# Reshaping a helical minibinder against the copper chaperone PCu(A)C

The starting design was a 91-residue minibinder that laid its first and third helices against the copper chaperone PCu(A)C from Methanocella sp. CWC-04.

Target sequence: MKNNFVNIWRSFLSVSLPLPASVKGHHVDIIEWGTNKDHYRVGDAVTAFIKIKNTGEKDIKDANAKVLVKRKTVFGEIKVHEGDYKVSDYIKGLRIKPGETKELIFPPGSMPQFLIPDVPLIEGKYRFEIKITIDGNEMGKLERSILISK

Starting binder sequence: NERFRALLEEAVKTFQSVLEYTEKEGDEKALEVAEEAVKEFVKEAVKAVDKNDDDDDEEDEEKIFKKLKKIFEKFFKRFLKIMAEVFRRRQ

Co-folded model of the target and the binder:
């Protein structure tokens, strides 16, 4: 069970990113990241994770994720969501000490699951672009595509 | 242009599906967004058909396509935002 889940996750990262997702910023290495699936059906729960090593000299107590979601349509890719999210609004007590590696999972266990809703237009190919910033400095840019079907 | 006509047909089918769904589910805000988008889209699409007299208007065709794409993009963004909000409240 544990090995099967880990293998699926790593296999998914290999398909989505031709290079390791390690982007060296001023204060972090992003070791790996992804979602629980790359193909979802209506009703499936969605989770995301990121594994971050603090390579700086200060504690990391917060970060921002700037998210852009695009969907493939007959008119090409269109923007369907934009957001700027403060991690501390969702994950309480975040602290990553110098040299420490921490895995963050969203949504956290204290929040309801994110389910793929059964609504018109939900099916399709989506591309997520995520920019992580800490203290205003860009630490990494992540890109991932998923498929939603009925 | 047959490609342009096919794009319009696909967009109309998308709007029809959305309108049928939102009328059935009774979400007033989602229905308003869908109806507004349909009205705007049809208005611009009719302009494209009416300007079909001059085959030299490649620039005009591209301008209309960009307008239709923006209407579609605005609709998708607003509609999905409303649906996510409705879904979250029902949990």
């Amino acid at each position: 069970m544990k090995n099967n889940f880990v293998n699926i996750w790593r296999s998914f990262l290999s398909v989505s990113l031709p290079l390791p997702a390690s982007v060296k910023g001023h204060h972090v290495d992003i070791i790996e990241w992804g979602t629980n699936k790359d193909h979802y059906r209506v009703g499936d729960a969605v989770t995301a994770f990121i594994k971050i090593k603090n390579t700086g000299e200060k504690d990391i107590k917060d970060a921002n994720a700037k998210v852009l979601v695009k969907r493939k349509t007959v008119f090409g890719e269109i923007k369907v969501h934009e957001g700027d999210y403060k991690v501390s609004d969702y994950i309480k007590g975040l602290r990553i000490k110098p040299g420490e590696t921490k895995e963050l999972i969203f949504p956290p266990g204290s929040m309801p699951q994110f389910l793929i809703p059964d609504v018109p237009l939900i099916e399709g190919k989506y591309r997520f672009e995520i920019k992580i910033t800490i203290d205003g400095n860009e630490m990494g840019k992540l890109e991932r595509s998923i498929l939603i079907s009925k | 242009n047959e490609r342009f006509r096919a794009l319009l047909e696909e967009a109309v089918k998308t709007f029809q599906s959305v309108l049928e769904y939102t009328e059935k589910e009774g979400d007033e805000k989602a229905l308003e967004v869908a109806e507004e988008a349909v009205k705007e889209f049809v208005k611009e699409a009719v302009k494209a058909v009416d300007k079909n007299d001059d085959d030299d208007d490649e620039e005009d065709e591209e301008k209309i396509f960009k307008k239709l794409k923006k209407i579609f993009e605005k609709f998708f963004k607003r509609f999905l935002k409303i649906m996510a909000e409705v879904f979250r409240r029902r949990q």

Every structure and binding outcome described here came from computer prediction, and none was measured experimentally.

The binder spanned two neighbouring patches. At a target loop and its adjoining strand, binder F65, K69 and F72 gathered around target F75, while binder E73 hydrogen-bonded to the backbone of target K79. At a second target loop, binder T14, V18 and F79 rested on target L121, and binder Y21, M83 and F87 covered the stretch just before it. Binder F76 bridged the patches, touching target R71, I78, V80 and L121.

Each mutant was made from the best design so far, the incumbent, and compared with it. All swaps were in the binder.

## L to I at position 7, V to A at 18, F to D at 72

These swaps were predicted to weaken binding greatly, and no reliable pose emerged. In the starting design, binder V18 had covered target L121 and binder F72 had lain against target F75 and I78, while position 7 had no lasting contact. Shrinking one hydrophobic side chain and replacing another with a charge plausibly undermined both patches at once.

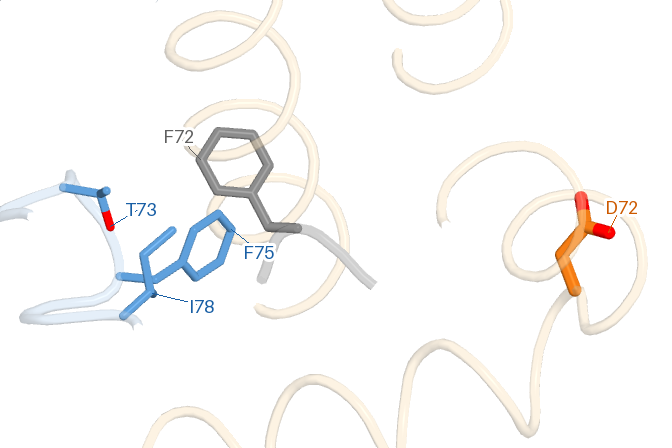
F to D at position 72, laid onto the earlier pose near target T73, F75 and I78, with the old side chain gray, the new one orange and target residues blue. Here and below, any dashes link polar atoms that lie close in one sampled model; some don't hold up in repeat predictions, and the text doesn't count them.

## L to K at position 7, T to E at 14

Predicted affinity rose, and this mutant became the incumbent. Both swaps lay in helix 1. Where leucine had made no steady contact, binder K7 hydrogen-bonded to the backbone of target V74 and leaned on target F75. Lysine suits such a site because its carbon chain can pack while its tip donates a hydrogen bond. Binder E14 traded threonine's contact with target L121 for a salt bridge to target R71. Either swap, or both, could have supplied the gain.

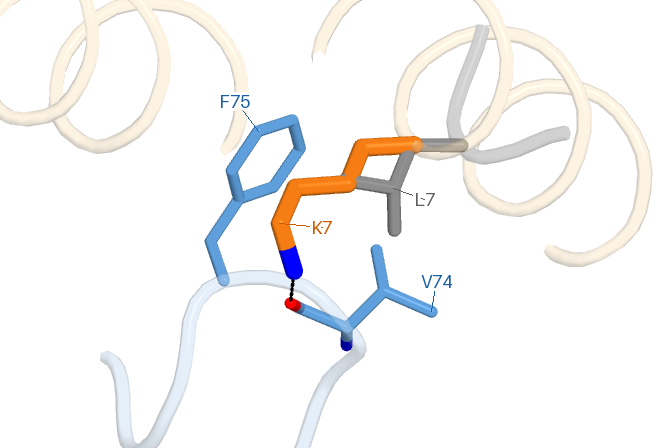
L to K at position 7, with target V74 and F75.

## V to Y at position 18, F to E at 65, F to I at 72

The result was a large predicted loss, with no trustworthy placement of the binder. Binder F65 and F72 had both pressed on target F75, so the swaps probably stripped away much of its aromatic cover. Tyrosine also added bulk at position 18, where valine had only grazed target I122.

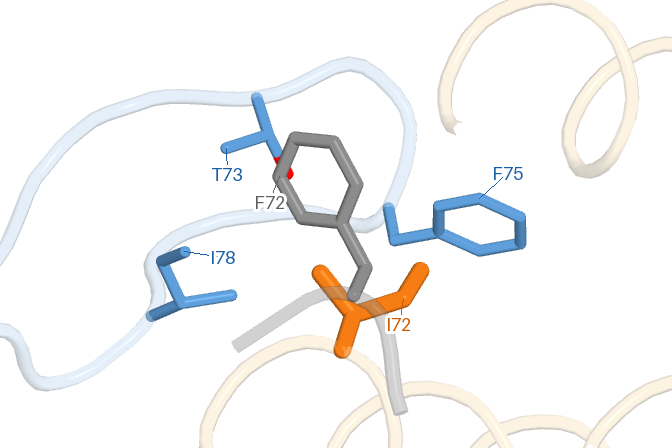
F to I at position 72, with target T73, F75 and I78.

## F to M at position 65, K to R at 69, F to H at 72

Predicted binding was stronger, and these helix 3 swaps were carried forward. Binder M65 kept the contact with target F75. Binder K69 had hydrogen-bonded to the backbone of target E77, whereas R69 bonded to the backbone of target F75 and added packing against target G76. Binder H72 still presented a flat ring to target T73 and F75, though it no longer reached target I78.

The pose also shifted. Binder F15 and V18 settled onto target L121, while helix 3 lost its contacts with target I122. The gain may therefore have reflected the new seating as much as any one side chain.

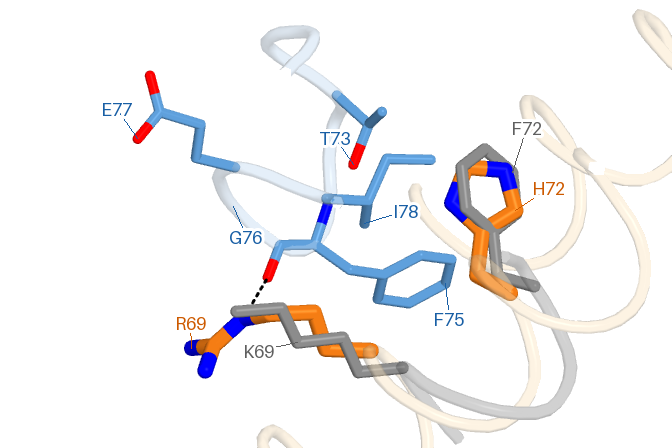
K to R at position 69 and F to H at 72, with target T73, F75, G76, E77 and I78.

## V to M at position 46, K to N at 77, A to L at 84

This mutant brought a predicted gain and replaced the incumbent. Binder K77 had rested on target V80, but the shorter N77 hydrogen-bonded to the backbone of target K79, a natural role for an amide beside a strand. Binder L84 reached target P117, which alanine had not, and binder E14 picked up packing against target L121. Position 46, in helix 2, made no steady target contact before or after, so the interface offered no evidence that it helped.

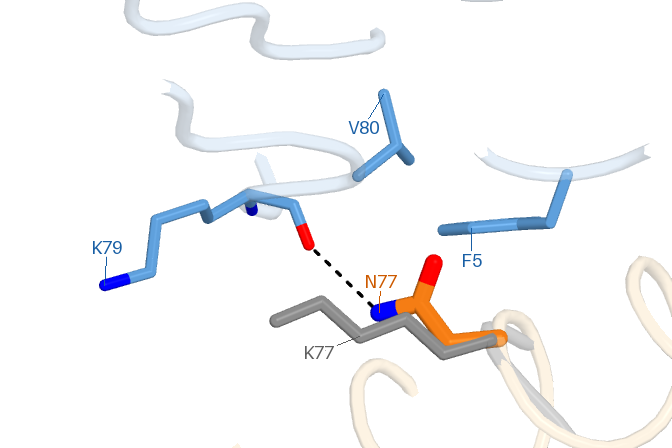
K to N at position 77, with the old binder laid onto the new pose near target F5, K79 and V80.

## S to F at position 17, V to Y at 18, R to K at 69

Predicted affinity fell sharply. Binder K69 returned to the backbone of target E77, giving up arginine's bond to target F75 and its packing on target G76 and I78. Despite their size, binder F17 and Y18 only brushed the second loop, and valine's firm contact with target L121 was gone. Both patches seemed to have loosened.

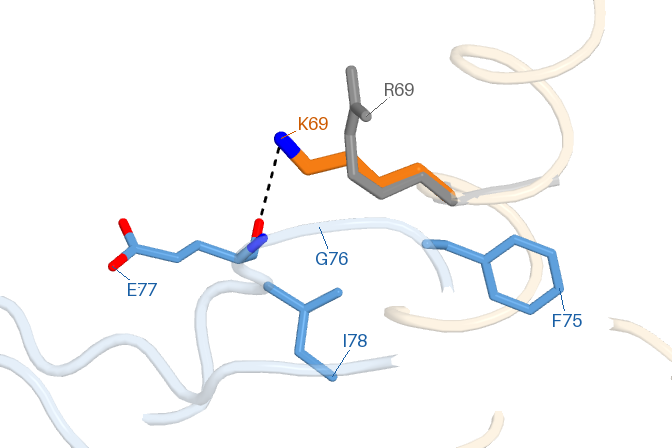
R to K at position 69, with target F75, G76, E77 and I78.

## R to V at position 69, F to V at 87

This pair was predicted to weaken binding. Binder V69 still touched target F75, but its short side chain could not donate a hydrogen bond. Binder F87 had covered target P117 and V119, whereas valine scarcely reached the latter. Reduced reach at either end of the interface could explain the loss.

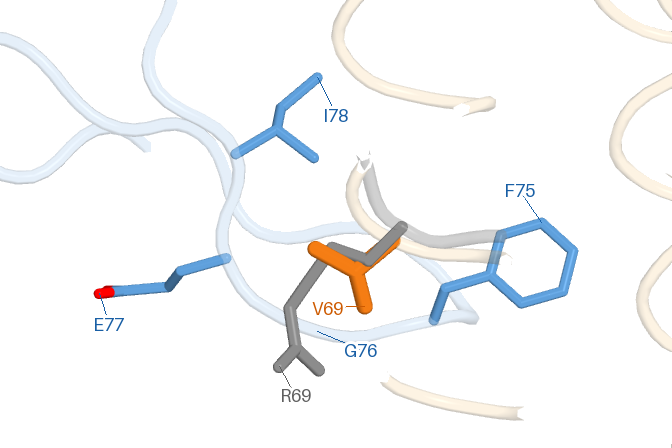
R to V at position 69, with target F75, G76, E77 and I78.

## R to E at position 69, F to W at 79

The mutant showed a predicted loss. Binder E69 touched target F75 and bonded to the backbone of target E77, resembling lysine in its contacts despite the opposite charge. Binder W79 skimmed target L121 just as phenylalanine had, and binder Y21 lost target V119. A backbone bond elsewhere on the loop apparently did not replace arginine's broader fit, although tryptophan may have shared the cost.

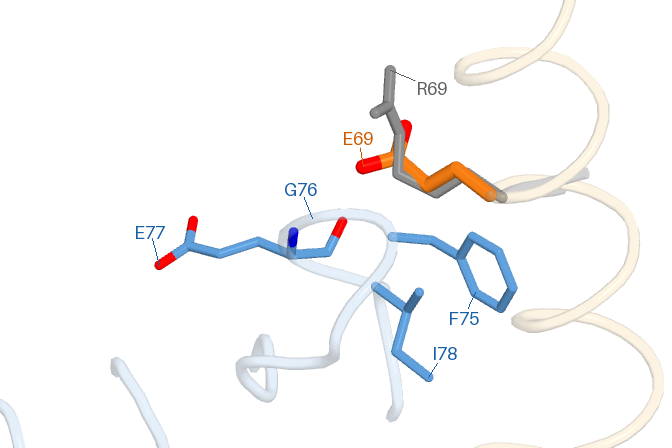
R to E at position 69, with target F75, G76, E77 and I78.

## K to D at position 7, E to Y at 73

Predicted binding was much weaker. Binder D7 retained contact with target F75 but lost the hydrogen bond to target V74, as expected of a carboxylate replacing a donor. Binder Y73 packed against target I78 and K79 without glutamate's bond to the latter's backbone. Hydrophobic contact alone seemed a poor substitute for these polar anchors.

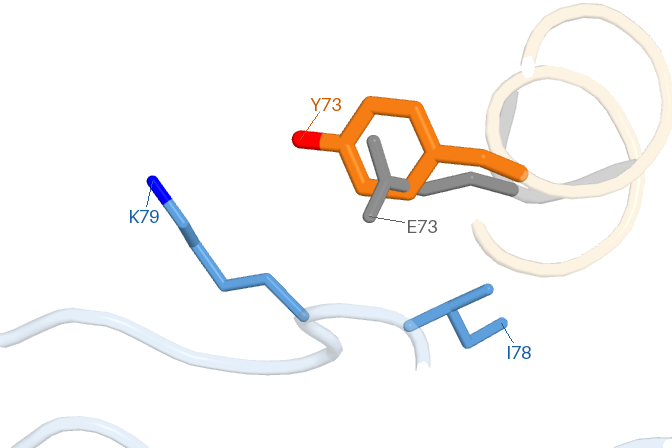
E to Y at position 73, with target I78 and K79.

## S to A at position 17, E to I at 73, K to M at 81

These swaps produced a large predicted loss. Binder I73 kept target I78 but lost both the packing and the backbone bond at target K79. Nearby, binder R69 no longer touched target G76, and binder K7 stopped packing on target V74. Position 17 remained marginal and position 81 stayed out of steady contact, making position 73 the likeliest cause.

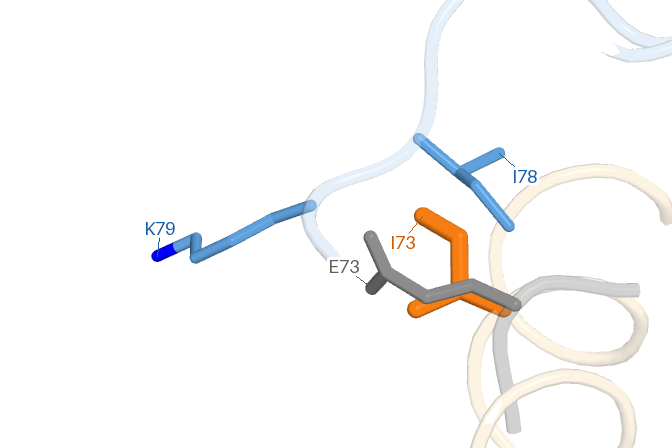
E to I at position 73, with target I78 and K79.

## N to T at position 77, F to L at 79, F to W at 87

Predicted affinity held about level, so the incumbent stayed. Binder T77 exchanged asparagine's backbone bond for packing on target V80, and binder L79 remained at the fringe of target L121. Binder W87 covered target P117 and V119 as phenylalanine had, suggesting that either large ring could serve there.

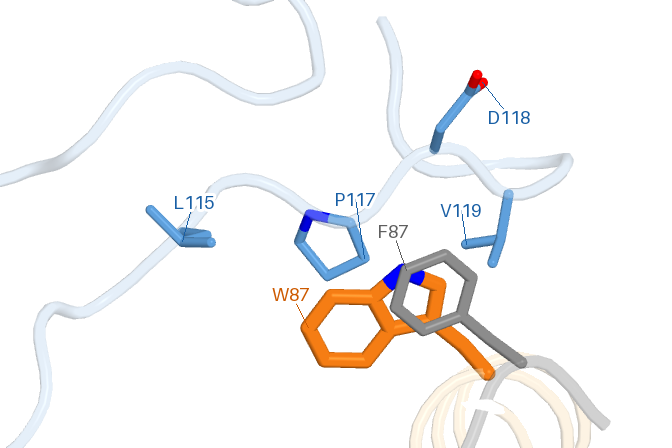
F to W at position 87, with target L115, P117, D118 and V119.

## Y to F at position 21, L to M at 68

Predicted binding was essentially unchanged, and neither swap was kept. Binder F21 lay on target V119 and P120 just as tyrosine had, implying that the ring mattered more than the hydroxyl in this pose. Binder M68 preserved leucine's hydrophobic contact with target F75.

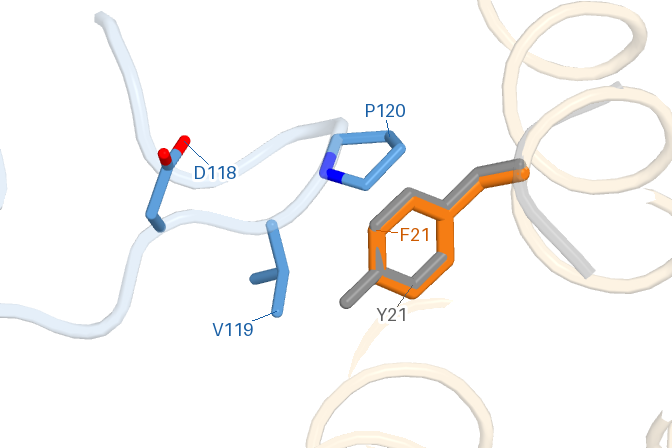
Y to F at position 21, with target D118, V119 and P120.

## L to V at position 8, S to T at 17, F to Y at 76

There was no clear predicted gain or loss, and the incumbent remained. Binder Y76 kept phenylalanine's packing and added hydrogen bonds to target R71, Y126 and the backbone of L121. Binder V8 drew back from target F75, while binder T17 stayed peripheral. The new bonds may merely have repaid the cost of taking a hydroxyl out of water, or offset the looser contact at position 8.

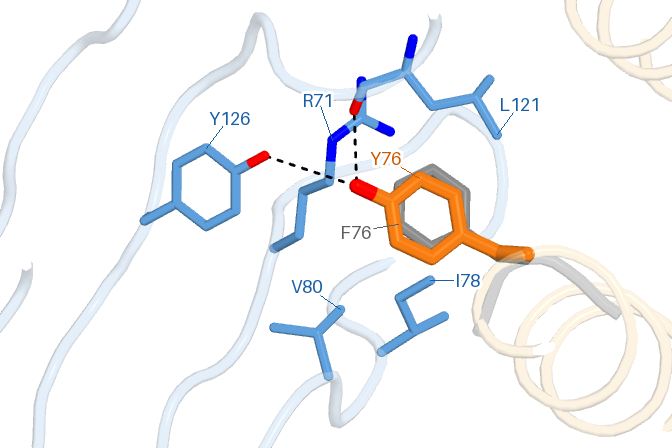
F to Y at position 76, with target R71, I78, V80, L121 and Y126.

## K to R at position 7, L to V at 8, S to T at 17

Predicted affinity scarcely moved, and the mutant was set aside. Binder R7 reproduced lysine's packing and its bond to the backbone of target V74, consistent with a site suited to a long donor. Binder V8 maintained contact with target F75 this time, and binder T17, like serine, only grazed target P120.

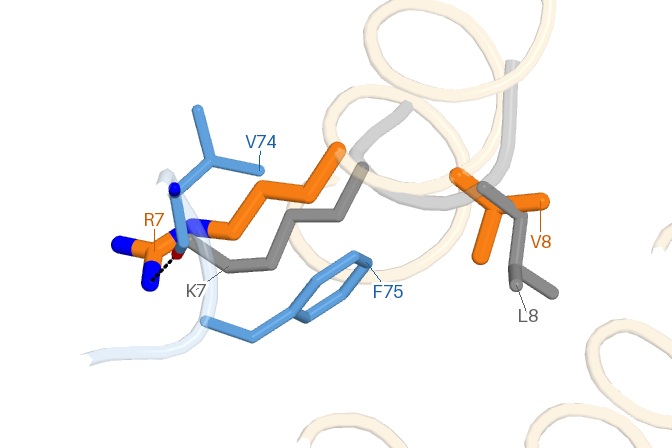
K to R at position 7 and L to V at 8, with target V74 and F75.

## L to V at position 8, H to Y at 72, M to A at 83

These swaps left predicted binding about the same and were not adopted. Binder Y72 kept histidine's contacts and also reached target I78. Binder A83 still touched target V119 and P120, while binder V8 loosened from target F75. The salt bridge from binder E14 to target R71 disappeared, along with packing on target V74, but added packing along the second loop may have compensated.

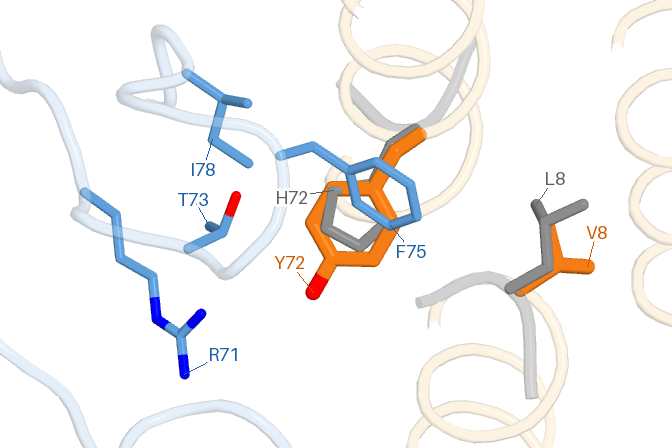
H to Y at position 72 and L to V at 8, with target R71, T73, F75 and I78.

## E to S at position 73, F to R at 79

This mutant was predicted to weaken binding severely. Binder S73 touched target I78 but was apparently too short to bond to target K79. Binder R79 packed on target L121, bringing a charge to a hydrophobic patch, and binder E14 lost its salt bridge. Like both earlier replacements of binder E73, this one lost the backbone bond, although none was tested alone.

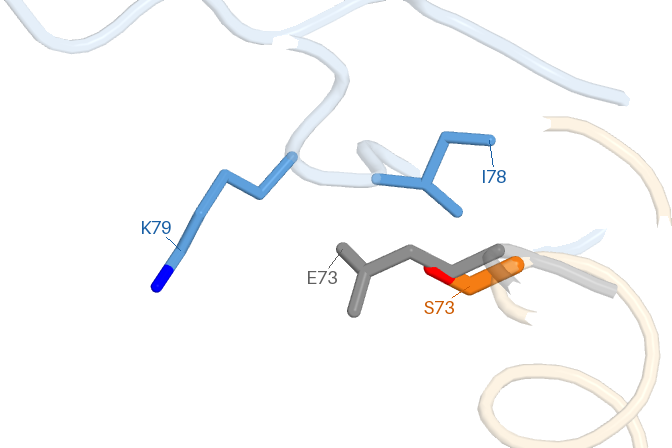
E to S at position 73, with target I78 and K79.

## A to E at position 11, F to L at 76

Predicted affinity fell. Binder L76 kept target R71, I78 and L121 but no longer reached target V80, suggesting that leucine filled the central site less well than an aromatic ring. Binder E11 made more contact than alanine had, but placed an acid against hydrophobic target V74 and F75, which may also have been costly.

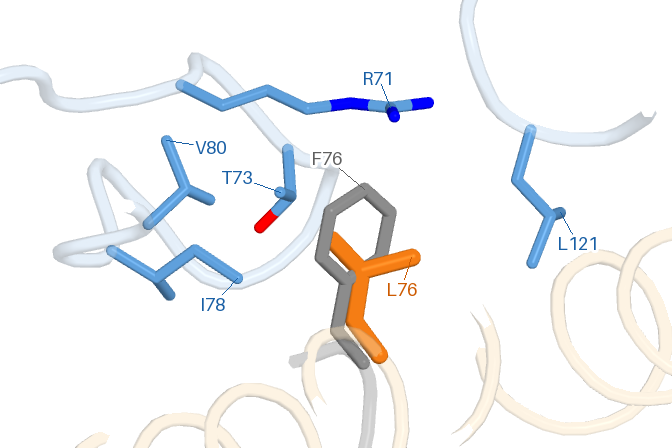
F to L at position 76, with target R71, T73, I78, V80 and L121.

## The final design

The best design overall was the incumbent established by the swaps at positions 46, 77 and 84. It also carried K7, E14, M65, R69 and H72. Its modelled interface was confident, and its predicted binding was far stronger than that of the starting design.

Final binder sequence: NERFRAKLEEAVKEFQSVLEYTEKEGDEKALEVAEEAVKEFVKEAMKAVDKNDDDDDEEDEEKIMKKLRKIHEKFFNRFLKIMLEVFRRRQ

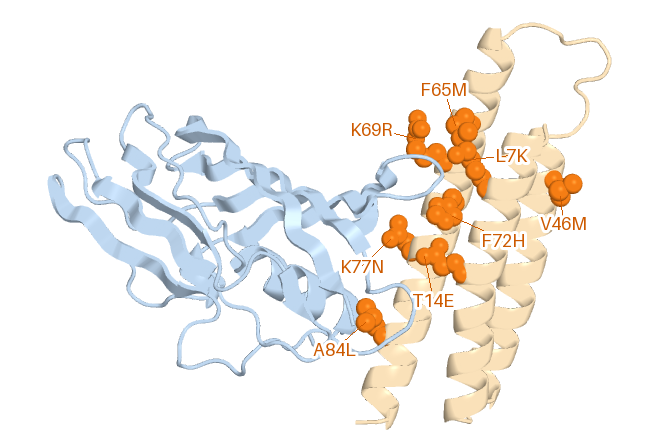
The final complex, with the target pale blue, the binder pale orange and side chains that differ from the start as orange spheres.

## What this target wants from a binder

The predictions favored enclosing target F75 while hydrogen-bonding to the nearby backbone. On the binder, that meant lysine or arginine at position 7, arginine at 69 and glutamate at 73, supported by hydrophobic side chains at 65 and 68 and a ring at 72. Binder position 76 was best served by phenylalanine or tyrosine spanning the two patches.

Along the target loop from P117 to L121, the predictions favored valine at binder position 18, aromatic rings at 21 and 87, and leucine at 84. The salt bridge from binder E14 and the backbone bond from binder N77 arrived with predicted gains, but each could be lost when other contacts formed.

Predicted losses accompanied replacing binder R69 or E73, putting alanine or tyrosine at 18, removing the ring at 72, 76 or 87, and introducing acids around target F75. Because swaps always came in groups, these are inferred preferences, best supported at positions 69 and 73, where different replacements repeatedly lost the same backbone bonds.